Side chain substitutions in a minibinder against a cyanobacterial phosphatase

The target is a DSP-PTPase phosphatase fused to an NAD+ kinase domain-containing protein from Cyanophyceae, and this sequence may be one domain of it: MMNKQNISANISLYGRSIWQTIASRLRPKNGIEDILNYRYISDRLATSGQPIVPEFSYIARAGYRTVLNLAPPNAANAIPEEEKIVTALGMNYLNIPVVWDNPTHEDFDRFCDVLASRSERPIFVHCAMNMRVSAFVFLYRHLILGISQTEARKSMESVWQPNEVWQNFIASEIAAHQSRSIIED

The starting design is a 67-residue minibinder: SEDERVLSQFEGLIGLAKAIIAALEALAKANGGKMTEEDFQIYQTMKQLKANMEQDYNEYKELVAKD

Structure prediction before any mutation:
């Protein structure tokens, strides 16, 4: 369960997101790092909230070969033509629509399959605000890549403190992975 | 109190998002119901942020009431 301190910590993250959104209207884009809630994860993985249309060209120029979108097509800031825009720039487009208040193991399993199948080439992963993505990336880095929970959580916690639904999902995925490991050993 | 400060900060940010949404809606109405693609992306992002903030605000209020 999310406590008062975790919720209040999100105030600064919301303030920054509002500012970044407005500022994108008022000044020239500098590149991929200015995409809403952008996070560098590794040379082969970066994440963000919903890019605006011109920002997909920055993603392509940075060398990403795949855009993976975890937002459903009915997200408030979804771009209806996103697949067409991405493929016109020479990249692959994939959508795993993760329902905001009901992430599932099947969603995460599909996400892991996509990342594993593209491990040799850079992938750019986004959703509406990077909240879904940051949680999935935390789980992937911790459970699949074996990175410590403390280290893997840093990028997620720089985006948001997960709410109760997402805390429960995270805990459930970690518990399921631990049980599978014990049984197989 | 700390709780009053936090609730006031949420209310301020939610109010700001509402004001931005309303301004973009007014501009669209003045322009024949049209937004530029960029303004529409800002509008939709602001609606998403408002929804996220309202969820956290309501959860915070419930925790305060439990105290």
């Amino acid at each position: 369960m999310m406590n008062k301190q975790n919720i209040s910590a999100n105030i600064s993250l919301y303030g920054r997101s509002i500012w970044q959104t407005i500022a994108s209207r008022l000044r020239p884009k500098n590149g991929i790092e200015d995409i809403l809630n952008y996070r560098y994860i590794s040379d082969r993985l970066a994440t963000s909230g919903q890019p605006i249309v011109p920002e997909f060209s920055y993603i392509a120029r940075a060398g990403y070969r795949t855009v993976l979108n975890l937002a459903p097509p009915n997200a408030a800031n979804a771009i209806p033509e996103e697949e067409k825009i991405v493929t016109a720039l020479g990249m692959n487009y994939l959508n795993i629509p993760v329902v905001w208040d009901n992430p599932t193991h099947e969603d995460f399993d599909r996400f892991c399959d996509v990342l594993a199948s593209r491990s040799e080439r850079p992938i750019f992963v986004h959703c509406a605000m990077n909240m879904r993505v940051s949680a999935f990336v935390f789980l992937y880095r911790h459970l699949i890549l074996g990175i410590s929970q403390t280290e893997a959580r840093k990028s997620m916690e720089s985006v948001w403190q997960p709410n109760e639904v997402w805390q429960n999902f995270i805990a459930s995925e970690i518990a399921a992975h631990q049980s599978r490991s014990i049984i197989e050993d | 109190s700390e709780d009053e400060r936090v609730l006031s900060q949420f209310e301020g940010l939610i109010g700001l998002a509402k004001a931005i949404i309303a301004a973009l809606e007014a501009l669209a109405k003045a322009n024949g119901g049209k937004m530029t693609e960029e303004d529409f992306q800002i509008y939709q992002t602001m609606k998403q942020l408002k929804a996220n903030m309202e969820q956290d605000y309501n959860e915070y209020k419930e925790l305060v009431a439990k105290d």

The site is largely helical. The target's Ile7, Ile11, Tyr14, Ile18 and Ile22 form a hydrophobic stripe flanked by Lys4 and Arg25, while its loops contribute Ile52, Ala76, Asn77 and Met129. The binder lays two helices along the stripe, and the second also reaches the loops.

Every structure and outcome here is computed rather than measured. Each design is compared with the baseline, the best design so far.

What happens if binder aspartate 3, in the first helix, changes to tryptophan?

Prediction: The substitution is predicted to be harmless but no help, so the baseline stays. Asp3 forms a salt bridge with target Lys4, whereas tryptophan finds no lasting partner. The bridge appears dispensable.

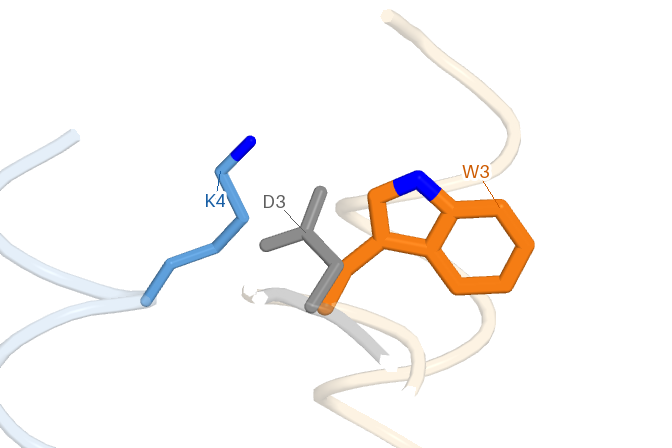
Aspartate 3 to tryptophan near target Lys4, with the old side chain gray, the new one orange and the target blue. Dashes in these pictures mark polar contacts in a single prediction; some don't hold up in repeat predictions, and the text doesn't count them.

How does the binder fare with glutamine 44 to methionine and glutamate 59 to lysine, both in its second helix?

Prediction: The pair is favored by the calculation and becomes the baseline. Met44 keeps glutamine's contact with target Ala76 and Asn77, though not its hydrogen bond to the Ala76 backbone. Lys59 still touches target Ile7 and removes a negative charge near target Glu164. Relief of repulsion is plausible, but neither substitution can be credited alone.

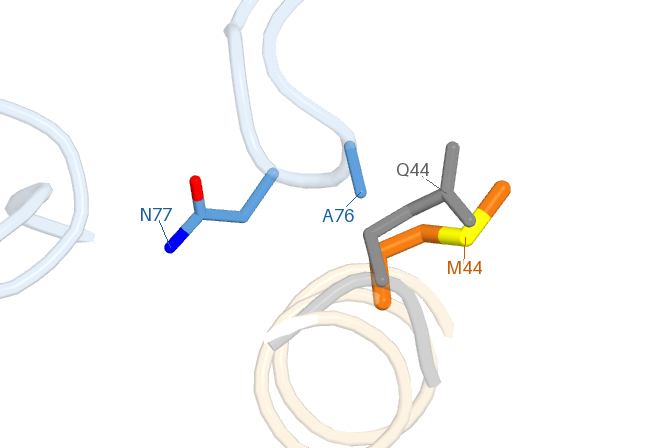
Glutamine 44 to methionine, with target Ala76 and Asn77.

What about binder aspartate 56 to tyrosine, in the same helix?

Prediction: Predicted affinity decreases, and Asp56 stays. Aspartate rests against target Ile7 and Tyr14 and hydrogen bonds to Asn10 and Tyr14. Tyrosine gives up those bonds while reaching target Met2 and bonding to the backbone of Gln161. Broader contact apparently cannot replace a short, well-placed carboxylate.

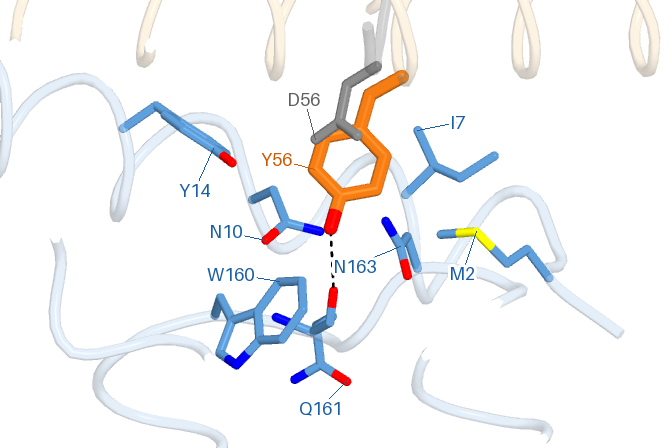
Aspartate 56 to tyrosine, with target Met2, Ile7, Asn10, Tyr14 and Gln161.

Does a charge reversal earlier in that helix, binder glutamate 38 to lysine, matter?

Prediction: This design scores about level with the baseline and is not kept. Either side chain only grazes target Ser24 and Ile52, which may be why its charge makes little difference.

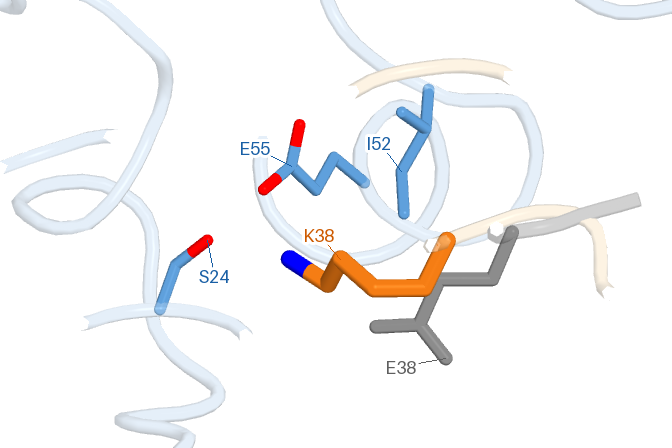
Glutamate 38 to lysine, with target Ser24, Ile52 and Glu55.

What follows from changing binder methionine 53 to valine in the second helix and aspartate 67 to tryptophan at the chain's end?

Prediction: Predicted affinity is essentially unchanged, and neither substitution is kept. Met53 spans target Tyr14 and Ile18, while the shorter valine reaches only Tyr14. Trp67 loses aspartate's salt bridge to target Lys4 and settles on nothing else. The lost contacts seem expendable, at least in this combination.

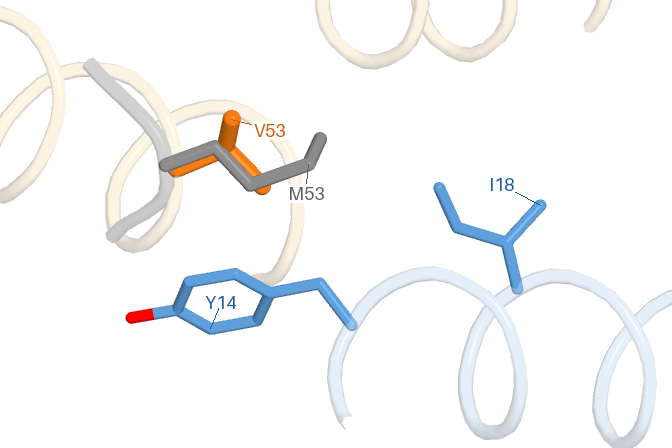
Methionine 53 to valine, with target Tyr14 and Ile18.

Suppose the second helix takes methionine 46 to glutamine and aspartate 56 to histidine. What then?

Prediction: The pair is predicted to weaken binding and is dropped. Met46 lies against target Ile18, Thr21 and Ile22, but polar glutamine only brushes Ile18 and Thr21. His56 keeps the hydrogen bond to target Tyr14 and loses the one to Asn10. Either poorer hydrophobic packing or altered bonding could be responsible.

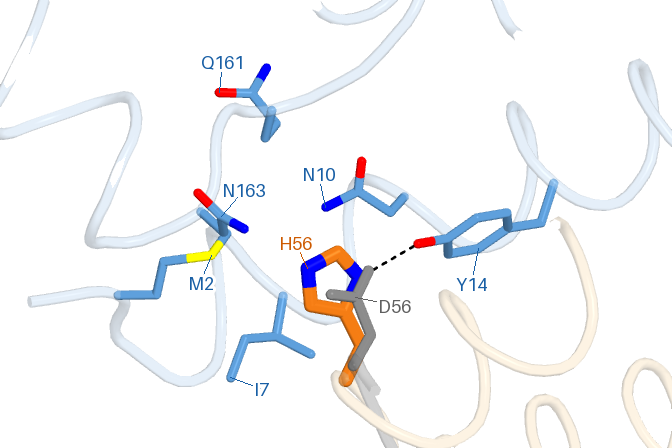
Aspartate 56 to histidine, with target Ile7, Asn10 and Tyr14.

How does binder asparagine 52 to proline, midway along the second helix, compare?

Prediction: It scores below the baseline, so Asn52 remains. Proline preserves the packing and backbone hydrogen bond with target Tyr14 and adds contact with Met131. However, binder Thr45 loses its hydrogen bond to target Asn77, and packing loosens at target Ile18 and Arg25. Proline lacks the amide hydrogen a helix uses, so it may distort the scaffold.

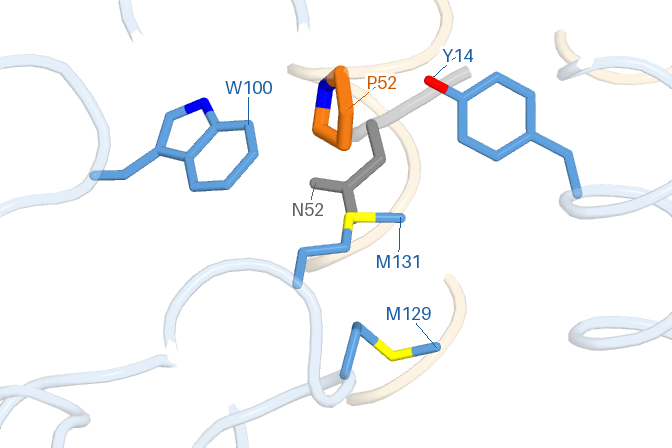
Asparagine 52 to proline, with target Tyr14, Trp100, Met129 and Met131.

What do binder aspartate 56 to valine and lysine 59 to valine, about a helical turn apart, do together?

Prediction: They are disfavored by the calculation and set aside. Both valines touch target Met2 and Ile7, but position 56 loses its packing against Tyr14 and its hydrogen bonds to Asn10 and Tyr14. That loss is a likely cause, although the effect of Val59 cannot be separated from it.

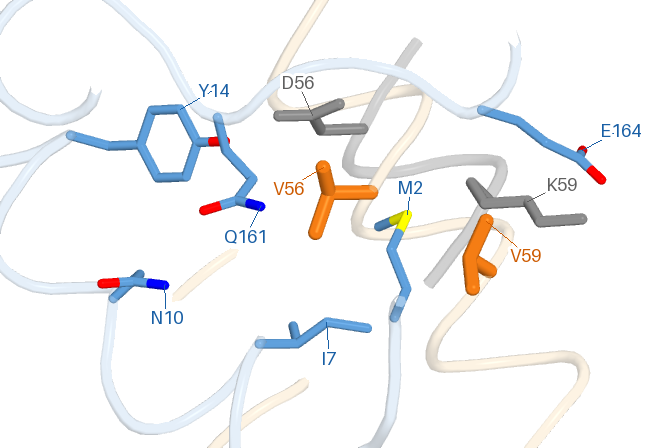
Aspartate 56 to valine and lysine 59 to valine, with target Met2, Ile7, Asn10, Tyr14 and Glu164.

What is the effect of binder glutamine 41 to phenylalanine, early in the second helix?

Prediction: The substitution is predicted to be harmful, and the baseline holds. Gln41 lies against target Ile52 and hydrogen bonds to the backbone of Val53. The ring contacts target Gln50 and Ile52 but cannot make that bond, which seems a poor trade.

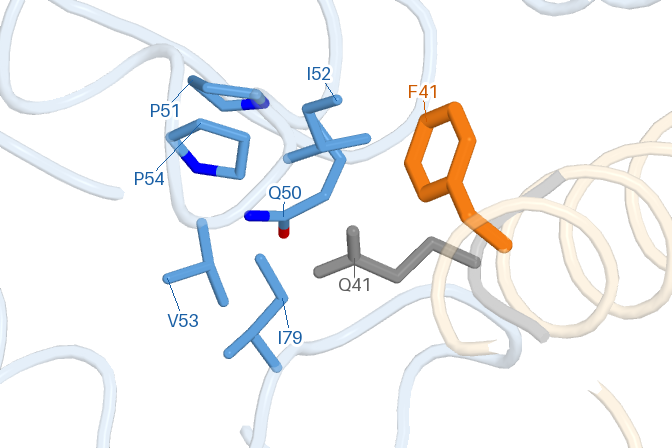
Glutamine 41 to phenylalanine, with target Gln50, Ile52 and Val53.

And binder glutamine 41 to serine?

Prediction: Predicted affinity decreases, so Gln41 stays. Serine still touches target Ile52 but makes no bond to Val53. With both a large ring and a small polar group disfavored, the position probably needs reach and polarity together.

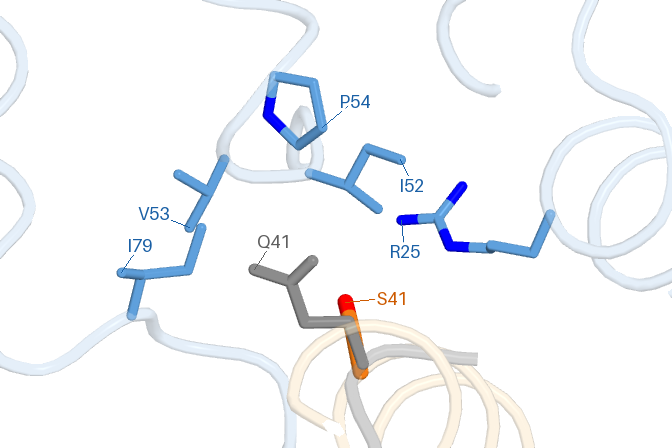
Glutamine 41 to serine, with target Arg25, Ile52 and Val53.

What comes of methionine 44 to isoleucine with methionine 53 to arginine, both in the binder's second helix?

Prediction: This design scores far below the baseline and is dropped. The binder cannot be placed reliably, so there are no new contacts to interpret. Arginine may force a charge against target Tyr14 and Ile18, where Met53 sits. Isoleucine, replacing the methionine beside target Ala76 and Asn77, is less suited to a helix and could also contribute.

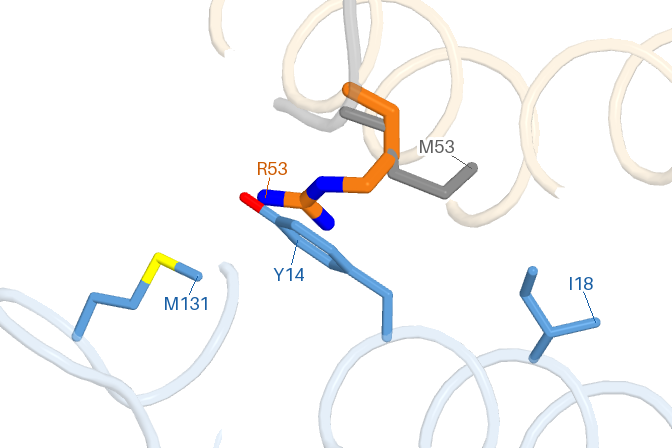
Methionine 53 to arginine, laid onto the baseline's pose, with target Tyr14, Ile18 and Met131.

How does the same helix respond to asparagine 52 to alanine and aspartate 56 to glutamine?

Prediction: The pair is predicted to weaken binding greatly and is not kept. Ala52 still touches target Tyr14 but loses the backbone hydrogen bond, while Gln56 retains aspartate's bonds to target Asn10 and Tyr14. Elsewhere, binder Gln48 and Gln55 lose hydrogen bonds to target Ala76 and Trp100, respectively. The helix may shift, since the local changes hardly explain so large an effect.

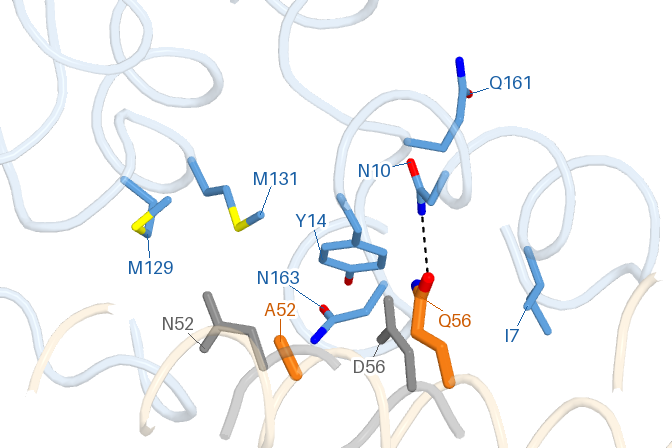
Asparagine 52 to alanine and aspartate 56 to glutamine, with target Ile7, Asn10 and Tyr14.

Where does binder glutamine 48 to isoleucine, in the middle of that helix, land?

Prediction: It scores above the baseline and is carried forward. Glutamine touches target Ala76, Ala128 and Met129 and hydrogen bonds to the Ala76 backbone. Isoleucine gives up the bond and sits against target Ala76, Asn77 and Met129, while binder Thr45 also gains contact with Met129. These loops seem to prefer nonpolar packing here.

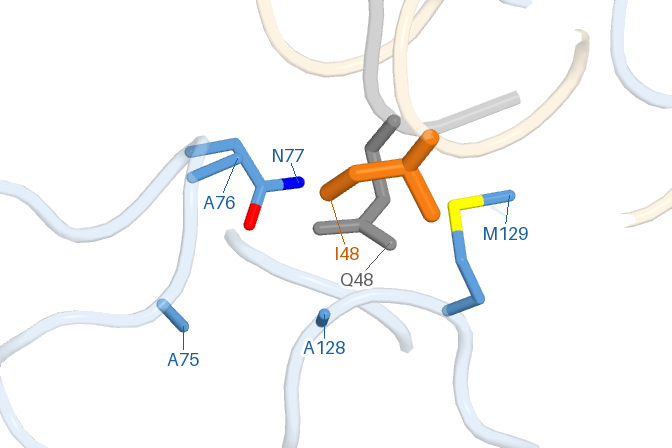
Glutamine 48 to isoleucine, with target Ala76, Asn77, Ala128 and Met129.

What about its neighbor, binder leucine 49 to phenylalanine?

Prediction: The calculation has no real preference, and Leu49 stays. Both side chains contact target Ser17, Ile18 and Met129, so the ring appears to fit without adding anything useful.

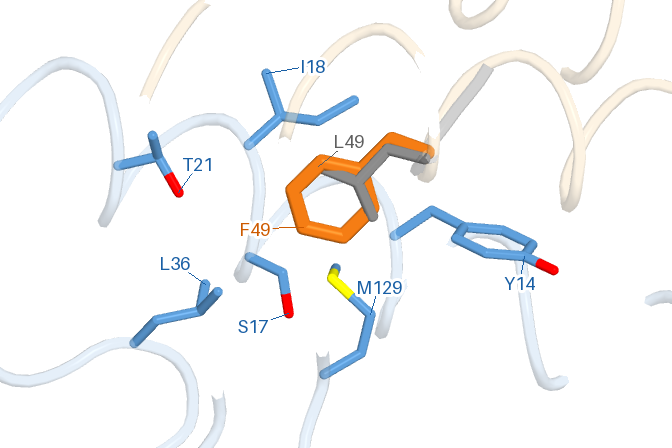
Leucine 49 to phenylalanine, with target Ser17, Ile18 and Met129.

What does binder methionine 44 to glycine do in the second helix?

Prediction: It is predicted to strengthen binding and joins the baseline. Methionine presses against target Ala76 and Asn77, which glycine scarcely reaches. Binder Gln55 gains a hydrogen bond to target Asn163, while binder Gln41 loses one to the backbone of target Asn77. The contacts do not clearly explain the gain, and glycine usually costs helix stability.

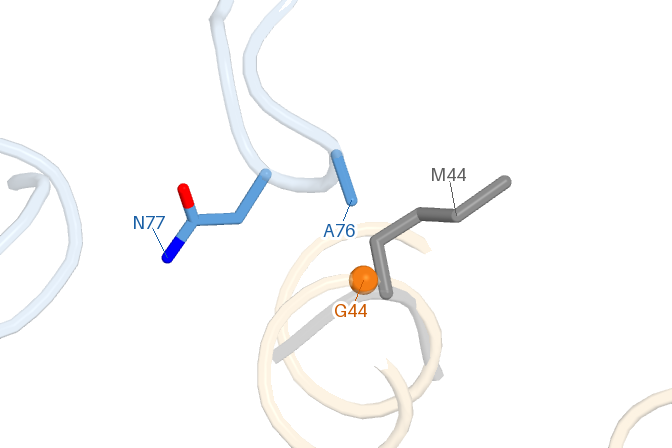
Methionine 44 to glycine, with target Ala76 and Asn77.

The best design overall carries glutamine 44 to glycine, glutamine 48 to isoleucine and glutamate 59 to lysine. It scores far above the start, with a confidently predicted interface: SEDERVLSQFEGLIGLAKAIIAALEALAKANGGKMTEEDFQIYGTMKILKANMEQDYNKYKELVAKD

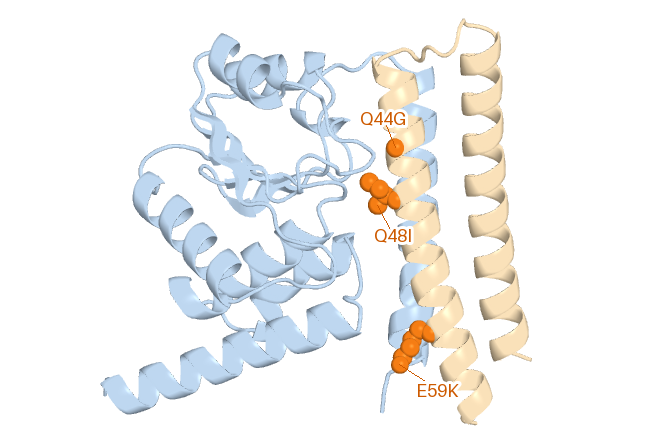
The final complex, with the target pale blue, the binder pale orange and the side chains that differ from the start as orange spheres.

What, then, does this target want? The predictions favor a hydrophobic face over its stripe, supplied by binder Phe10, Leu13, Leu16, Ile20, Met46, Leu49 and Met53, though the first-helix members go untested. Beside the target's Ala76 loop, they favor nonpolar isoleucine at binder position 48 and, in its company, glycine at 44.

They also favor particular polar residues on the binder: Asp56 facing target Asn10 and Tyr14, Asn52 against Tyr14, and the long Gln41 beside target Ile52. Binder Lys59 forms a salt bridge with target Glu164 in the final model, although its benefit is never isolated. Binder positions 3, 38 and 67 appear tolerant, and 49 accepts an aromatic ring.

The predictions argue against replacing binder Asp56 or Gln41 and against proline at 52. Glutamine at 46 and arginine at 53 also look worth avoiding, though that evidence comes only from paired substitutions.